The target was the DUF2283 domain-containing protein from Bacillales.

Target sequence: MRRKFSPVRSDNKIEYEFSGELVKVTYTALTIEENKGFPVTIIETETTDIFDFSKFPNGEAVVSEIETTLSINPFISIKRINDVLELEVINYIEANATEEEKYPKWEEI

Starting nanobody, numbered sequentially along the chain: QVQLVESGGGLVQAGGSLKVSCAASGRTFRFLILAWFRQAPGKEREFVSGIYTDGDAHYADSVKGRFTISRDNTKNTVSLQMDSLKPEDTAVYYCAARSATFRLSTNPDDYRYWGQGTQVTVSS

Predicted structure:
């Protein structure tokens, strides 16, 4: 299968585990609870989902219609072209990201 | 959004046959895993049959050999042919769908899209 990251600047975290056409996604959101006094509280909320593309047909999904237990939709595109799965997924990057992180390419995985 | 509408329910005598169908709206039918669930009065909703995008079909043990699931990707329909019907098959039959980004599931909580149901009644 092939994968491309779509870079997004964020303090949130997203992690991917690829095993064949199984994809485990873990999303961590940072929430700031403002107390009227000092200091503020930072809360991390983690959600996880497991996707299985082994039965995904040739063609392109409508990614906005994917249901997930994650609090965000990690997919930018989901395609199978000539039996090859191609996934473009969100990657959160920091302000000091490398050129490779800013301008990712399709990778065989 | 996917909308699902069941049809074809009714009253049939034991040993008879009935076909229920589900029409799907939207452009994503070919990317859906489709399933039939049923619920008898006072019971939980239970898995009956499911079908992958490629036509790979699965059945609950209680209906194997009597029920046949099929799909028509040009008409955006999934159908359940029910033969050798028994009074125990009496239930509301529900069409359900989930994205082919997952596996088929026998747990109704894993399905986001549901029809309104069609009543099947098998008299003795």
């Amino acid at each position: 299968m092939r994968r491309k990251f779509s870079p997004v600047r964020s303090d949130n975290k997203i992690e991917y585990e690829f095993s064949g056409e199984l994809v485990k996604v873990t999303y961590t959101a940072l929430t700031i609870e403002e107390n009227k006094g000092f200091p503020v509280t930072i809360i991390e909320t983690e959600t996880t989902d497991i996707f299985d593309f082994s039965k995904f047909p040739n063609g392109e999904a409508v990614v906005s219609e994917i249901e997930t237990t994650l609090s965000i939709n990690p997919f930018i595109s989901i395609k199978r072209i000539n039996d090859v799965l191609e996934l473009e997924v969100i990657n959160y990057i920091e302000a000091n990201a490398t050129e490779e992180e800013k301008y990712p390419k399709w990778e065989e995985i | 959004q996917v909308q699902l509408v069941e049809s074809g329910g009714g009253l049939v005598q034991a040993g008879g046959s009935l076909k229920v169908s589900c029409a799907a709206s939207g452009r994503t039918f070919r990317f859906l895993i489709l399933a039939w669930f049923r619920q008898a009065p006072g019971k939980e909703r239970e898995f009956v049959s499911g079908i992958y995008t490629d036509g790979d079909a699965h059945y609950a043990d209680s209906v194997k050999g009597r029920f046949t699931i099929s799909r028509d990707n040009t008409k955006n329909t999934v159908s359940l042919q029910m033969d050798s019907l028994k009074p125990e098959d009496t239930a509301v039959y529900y069409c359900a769908a989930r994205s082919a980004t997952f596996r088929l599931s026998t747990n109704p909580d894993d399905y986001r899209y549901w029809g309104q149901g069609t009543q099947v009644t098998v008299s003795s």

All structures and binding outcomes here came from prediction rather than experiment.

## Mutant 1: T28→S and Y113→Q

Next to the starting design, the T28→S, Y113→Q mutant was predicted to bind better. In CDR1, serine kept the hydrogen bond to target E65 but lost threonine's packing against target V62. In CDR3, glutamine gave up a hydrogen bond to the E65 backbone and only grazed target E67. These contacts did not explain the gain, but the pair became the incumbent.

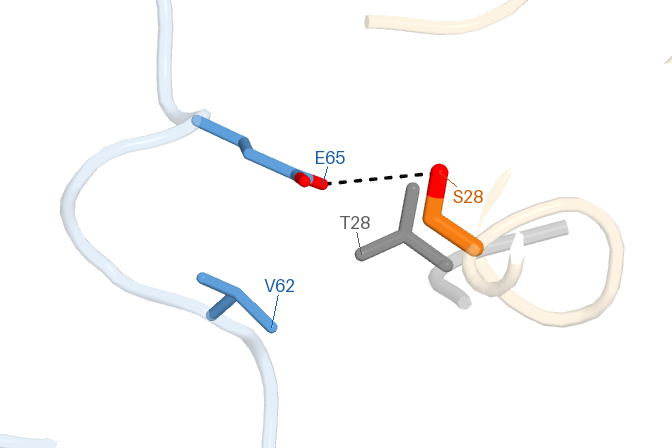
T28→S near target V62 and E65, with the old side chain gray, the new one orange and target residues blue. Each close-up shows one of several predicted models, with close polar atoms joined by dashes; a bond that most other predictions lack is treated as absent in the text.

## Mutant 2: Y52→R

With Y52→R in CDR2, the target was expected to be held far more weakly. Tyrosine had rested against target K55, whereas arginine found no stable partner, and binder D54 and D56 lost their salt bridges to that lysine. A positive charge probably suited its surroundings poorly.

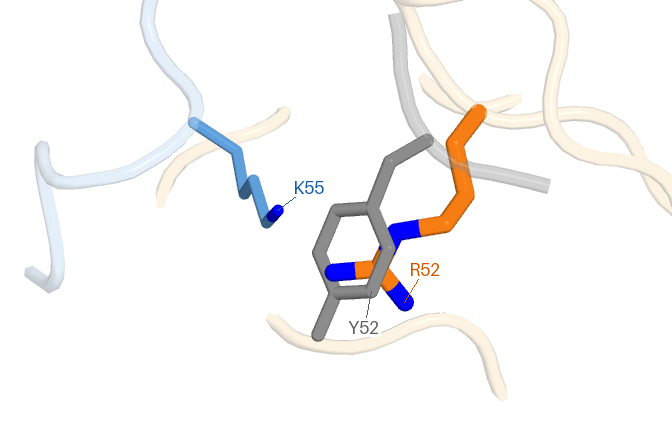
Y52→R near target K55.

## Mutant 3: F102→Y

For F102→Y in CDR3, the computed verdict was stabilizing. Phenylalanine had lain against target D49, F51 and E67. Tyrosine packed along target D49, I50 and F51, hydrogen-bonded to D49 and the E67 backbone, and paired its own backbone with target D52. The added hydroxyl plausibly suited this partly polar surface, and Y102 joined the incumbent.

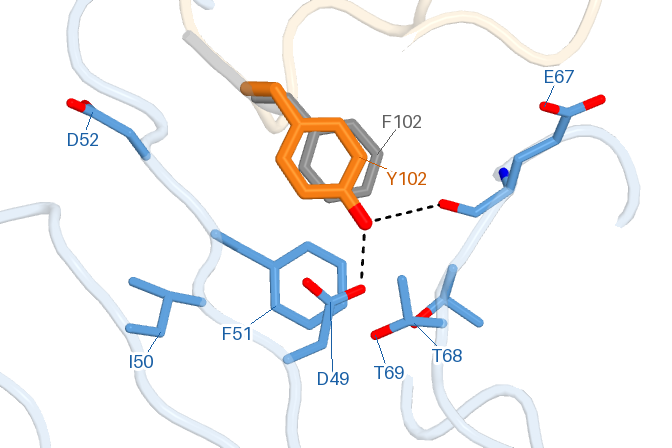
F102→Y near target D49, I50, F51, D52 and E67.

## Mutant 4: F31→D and T101→N

Making F31→D and T101→N was predicted to compromise binding. In CDR1, F31 had covered target F56, P57, G59, E60 and A61. Aspartate kept only F56 and brought a like charge near target E65. In CDR3, asparagine added contacts with target F51 and the E67 backbone, which perhaps could not offset the missing ring.

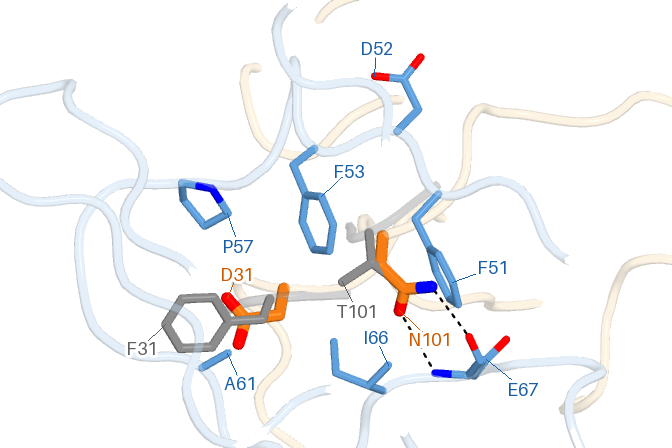
T101→N and F31→D near target F51, F53, P57, A61 and I66.

## Mutant 5: T101→V

T101→V was evaluated alone, and the computed call was neutral. Valine, shaped like threonine but nonpolar, kept the backbone bond to target D52 and extended the packing from target F53 and I66 to F51 and F56. Binder Y102 and R112 lost hydrogen bonds to the target backbone, possibly cancelling the benefit. The incumbent stayed.

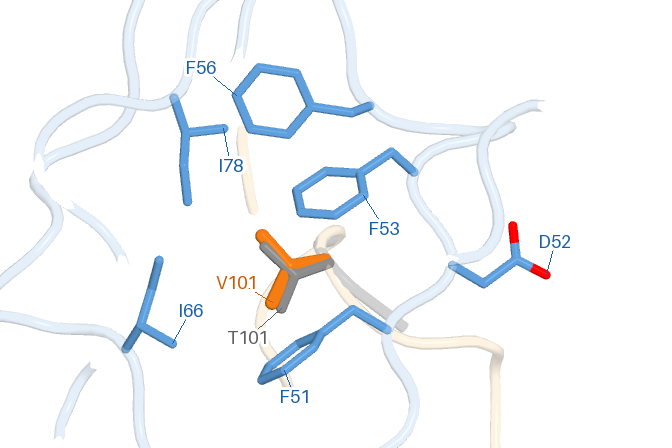
T101→V near target F51, D52, F53, F56 and I66.

## Mutant 6: S28→D and F31→V

The modelled binding of the S28→D, F31→V mutant was weaker than the incumbent's. Aspartate lost serine's hydrogen bond to target E65, as one might expect between two acids. Valine reached only target F56 and P57, less of the loop than phenylalanine had. Either loss could have mattered.

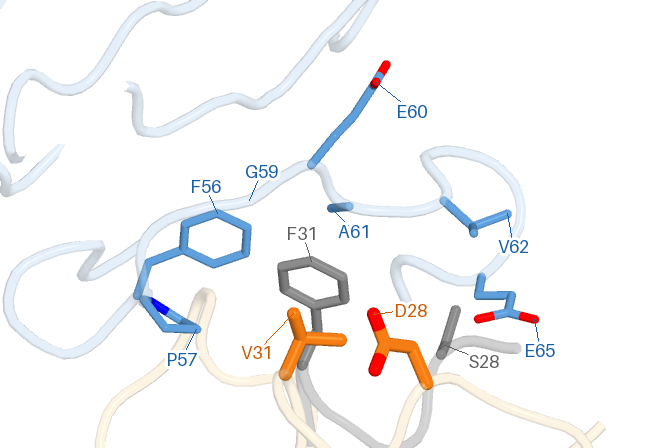
F31→V and S28→D near target F56, P57, G59, E60 and E65.

## Mutant 7: Y102→G and Q113→Y

Compared with the incumbent, the Y102→G, Q113→Y mutant was predicted to bind about equally well. Glycine shed all of tyrosine's contacts except the backbone bond to target D52. The restored Y113 lay against target E65 instead of E67, and binder Q1 and R98 picked up contacts with E65 and E67, respectively. These may have compensated, so the ring at 102 was not indispensable here. Neither substitution was kept.

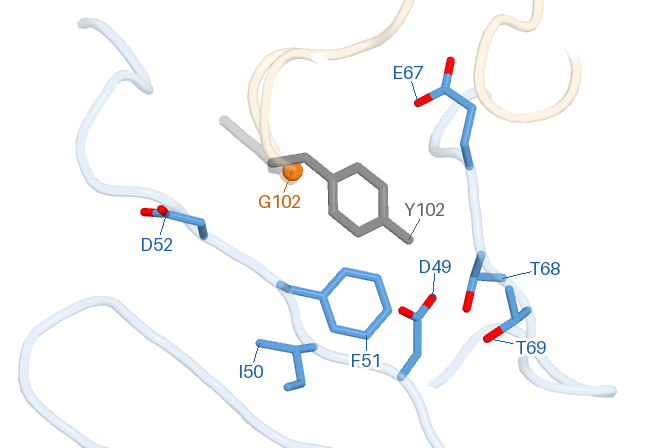
Y102→G near target D49, I50, F51, D52 and E67.

## Mutant 8: D54→Q and T101→Y

With D54→Q and T101→Y, a looser hold on the target was predicted. In CDR2, glutamine lost the salt bridge to target K55 and merely brushed target P57. Y101 added contacts with target F51 and the E67 backbone, while binder Y102 lost its backbone bond to target D52. The missing charge or the added bulk might have been responsible.

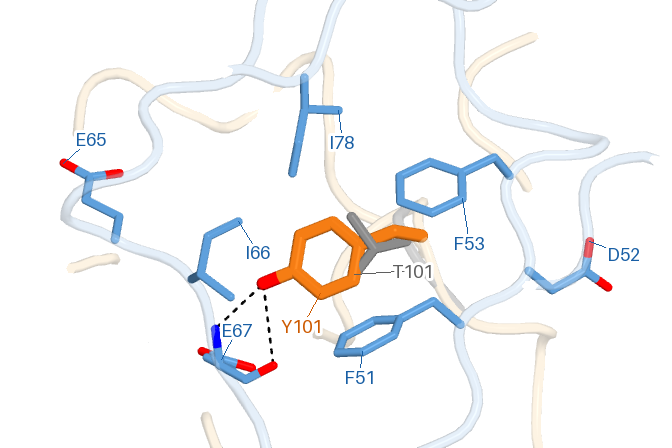
T101→Y near target F51, D52, F53, I66 and E67.

## Mutant 9: F31→M

For F31→M, the computed verdict was neutral. Methionine still covered target F56, P57, G59 and E60, losing only A61. A long, flexible, nonpolar side chain could apparently stand in for the ring, though the incumbent kept F31.

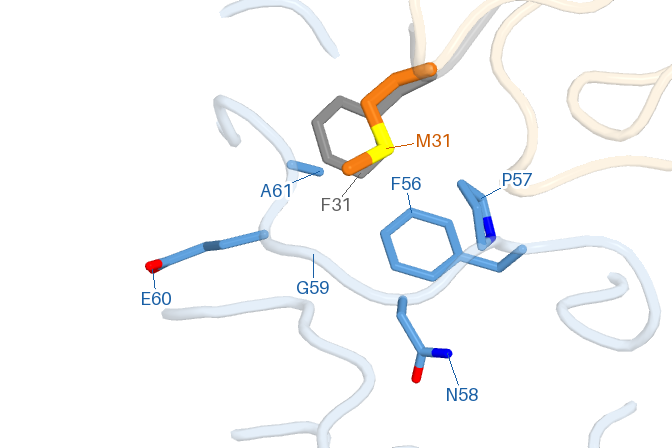
F31→M near target F56, P57, G59, E60 and A61.

## Mutant 10: F31→L and Y52→F

Introducing F31→L and Y52→F was predicted to impair binding severely. Leucine retained target F56, P57 and A61 but missed G59 and E60. Phenylalanine lacked tyrosine's hydroxyl yet still leaned on target K55. Such modest contact changes did not account for so large a drop.

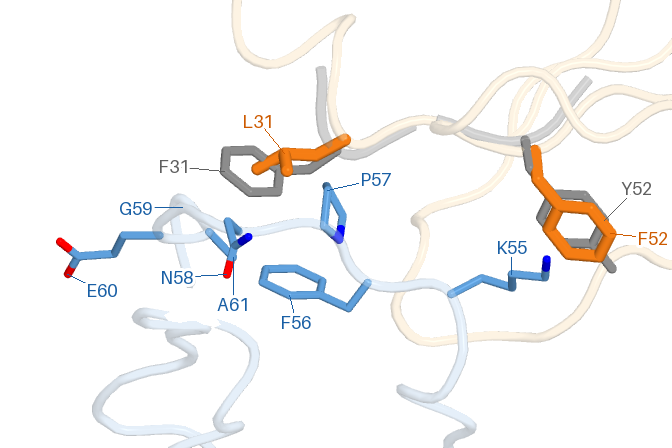
F31→L and Y52→F near target K55, F56, P57, G59 and E60.

## Mutant 11: D54→E

D54→E was assessed, and the predicted effect was neutral. The longer acid settled against target P57 instead of forming a salt bridge with target K55. That bridge therefore seemed dispensable, at least while the negative charge remained. The incumbent kept D54.

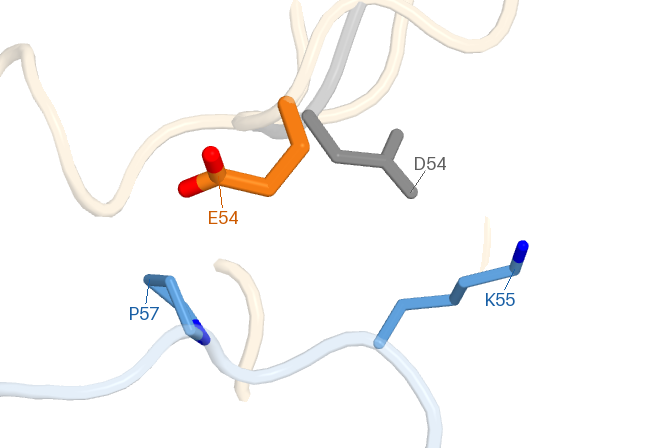
D54→E near target K55 and P57.

## Mutant 12: F31→D and Y102→F

The computed binding of the F31→D, Y102→F mutant was far weaker than the incumbent's. Aspartate left the target's F56–A61 loop almost uncovered, just skimming P57. Phenylalanine lost tyrosine's hydrogen bonds to target D49, D52 and E67. This reversed the gain of mutant 3, and the bare loop probably added to the cost.

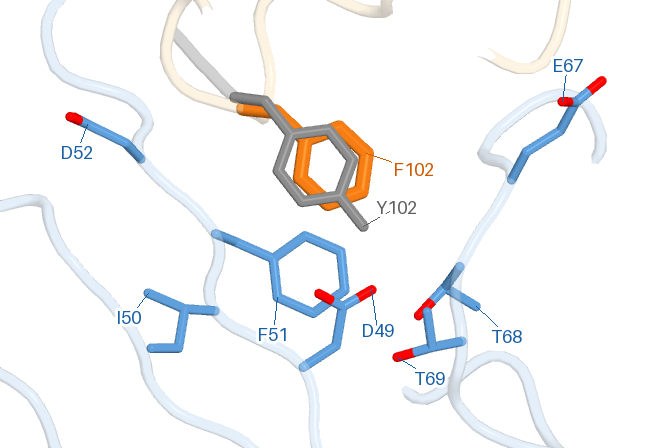
Y102→F near target D49, I50, F51, D52 and E67.

## Mutant 13: Y52→E and T101→V

Against the incumbent, the Y52→E, T101→V mutant was predicted to bind better. V101 again nestled among target F51, F53, F56 and I66. E52 made only glancing contact with target K55, while binder D54 now packed against that lysine as well as pairing with its charge.

Since T101→V alone had been neutral, the gain pointed to Y52→E or to the combination. Extra negative charge near K55 was a plausible reason, consistent with arginine's poor showing at 52. Both substitutions entered the incumbent.

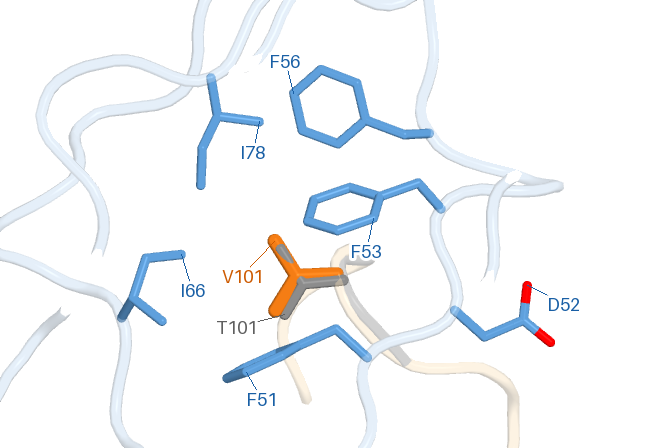
T101→V near target F51, D52, F53, F56 and I66.

## Mutant 14: D54→I and Y102→I

With D54→I and Y102→I, the target was expected to be held far more weakly. Isoleucine could supply neither the charge that had paired with target K55 nor the hydroxyl available to target D49. The complex could not be modelled reliably, however, so the new contacts were unknown.

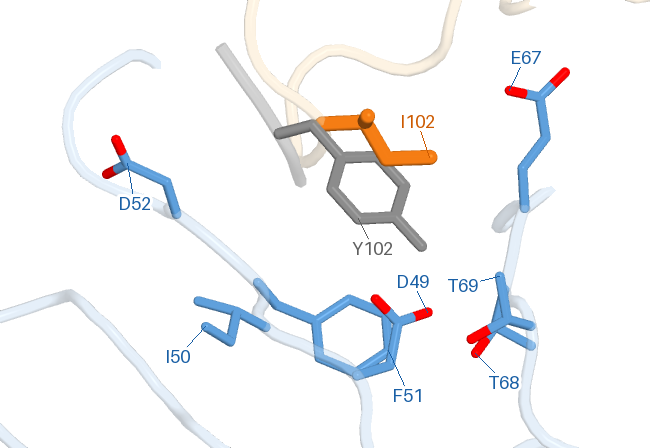
Y102→I with target D49, I50, F51 and E67.

## Mutant 15: T53→E and Y102→S

For T53→E and Y102→S, the computed verdict was strongly destabilizing. In CDR2, T53 had hydrogen-bonded to the backbone of target K55 and packed against P57, whereas glutamate scarcely reached K55. Serine kept none of tyrosine's contacts with target D49–F51 and E67. Binder E52 and R103 gained salt bridges to target K55 and D52, respectively, but these apparently could not make up for the losses.

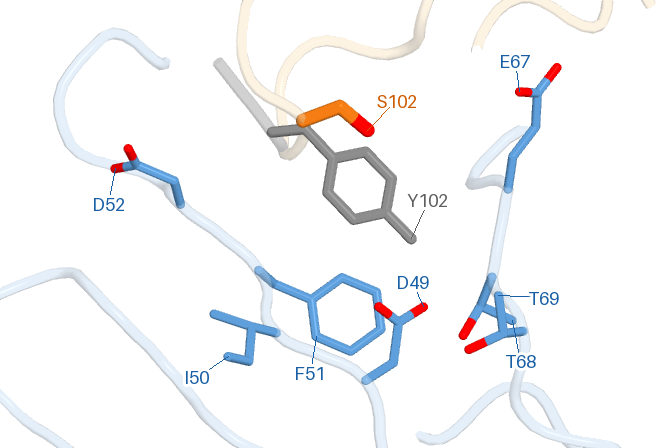
Y102→S near target D49, I50, F51 and E67.

## Mutant 16: F31→H and A100→Y

Making F31→H and A100→Y was predicted to weaken binding greatly. In CDR3, alanine had touched only target F56, while tyrosine also reached A61, I66 and I78. Histidine, however, touched only A61, and binder R30, T53 and V101 lost contacts with target N58, P57 and F56, respectively. The bulky tyrosine may have crowded its neighbors off the loop, though histidine's polarity could also have contributed.

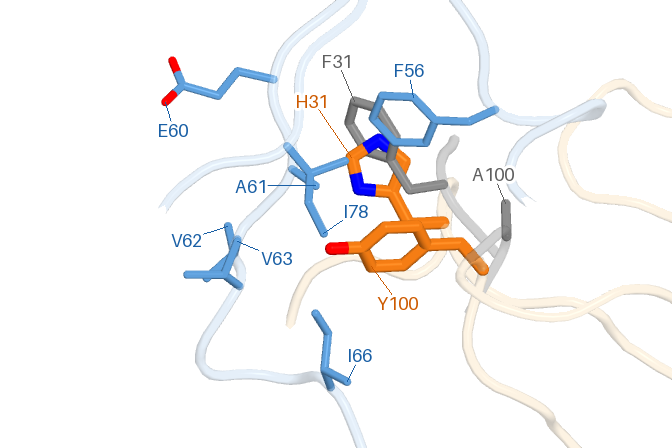
A100→Y and F31→H near target F56, E60, A61, I66 and I78.

## The design and its target

Mutant 13 was the best overall, carrying T28→S, Y52→E, T101→V, F102→Y and Y113→Q. It was predicted to bind far better than the starting nanobody, with a confidently modelled interface.

Final sequence: QVQLVESGGGLVQAGGSLKVSCAASGRSFRFLILAWFRQAPGKEREFVSGIETDGDAHYADSVKGRFTISRDNTKNTVSLQMDSLKPEDTAVYYCAARSAVYRLSTNPDDYRQWGQGTQVTVSS

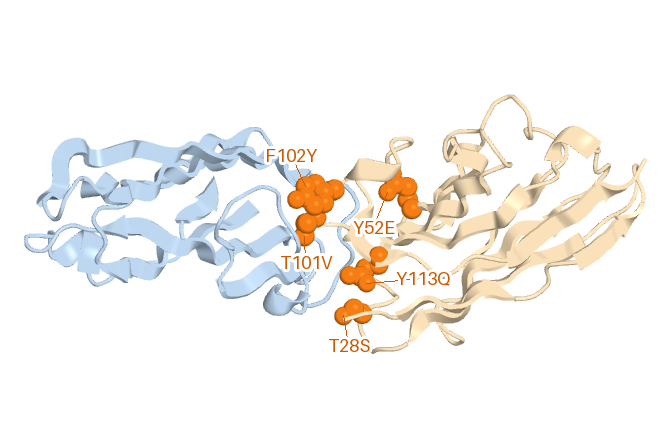
The whole final complex, with the target pale blue, the binder pale orange and side chains that differ from the start as orange spheres.

The predictions favored a large nonpolar side chain at binder position 31, phenylalanine or methionine, spread over target F56–E60. In CDR3, they favored alanine at 100 and threonine or valine at 101, lying against the target's hydrophobic F53 and I66 with a backbone bond to D52. Tyrosine was preferred to phenylalanine at 102, beside target D49–F51, although glycine was tolerated together with Y113.

Around target K55, the favored binder was acidic at 52, 54 and 56, with T53 bonding to the lysine's backbone. At the edge, binder S28 and Q113 offered neutral hydrogen-bonding groups to target E65 and E67.

The clearest thing to avoid was arginine at binder position 52. Predicted binding also fell with acids at 28, 31 or 53, shorter or polar residues at 31, loss of charge at 54, and bulky residues at 100 or 101. Each of these was seen only alongside another substitution, so its individual cost remained uncertain.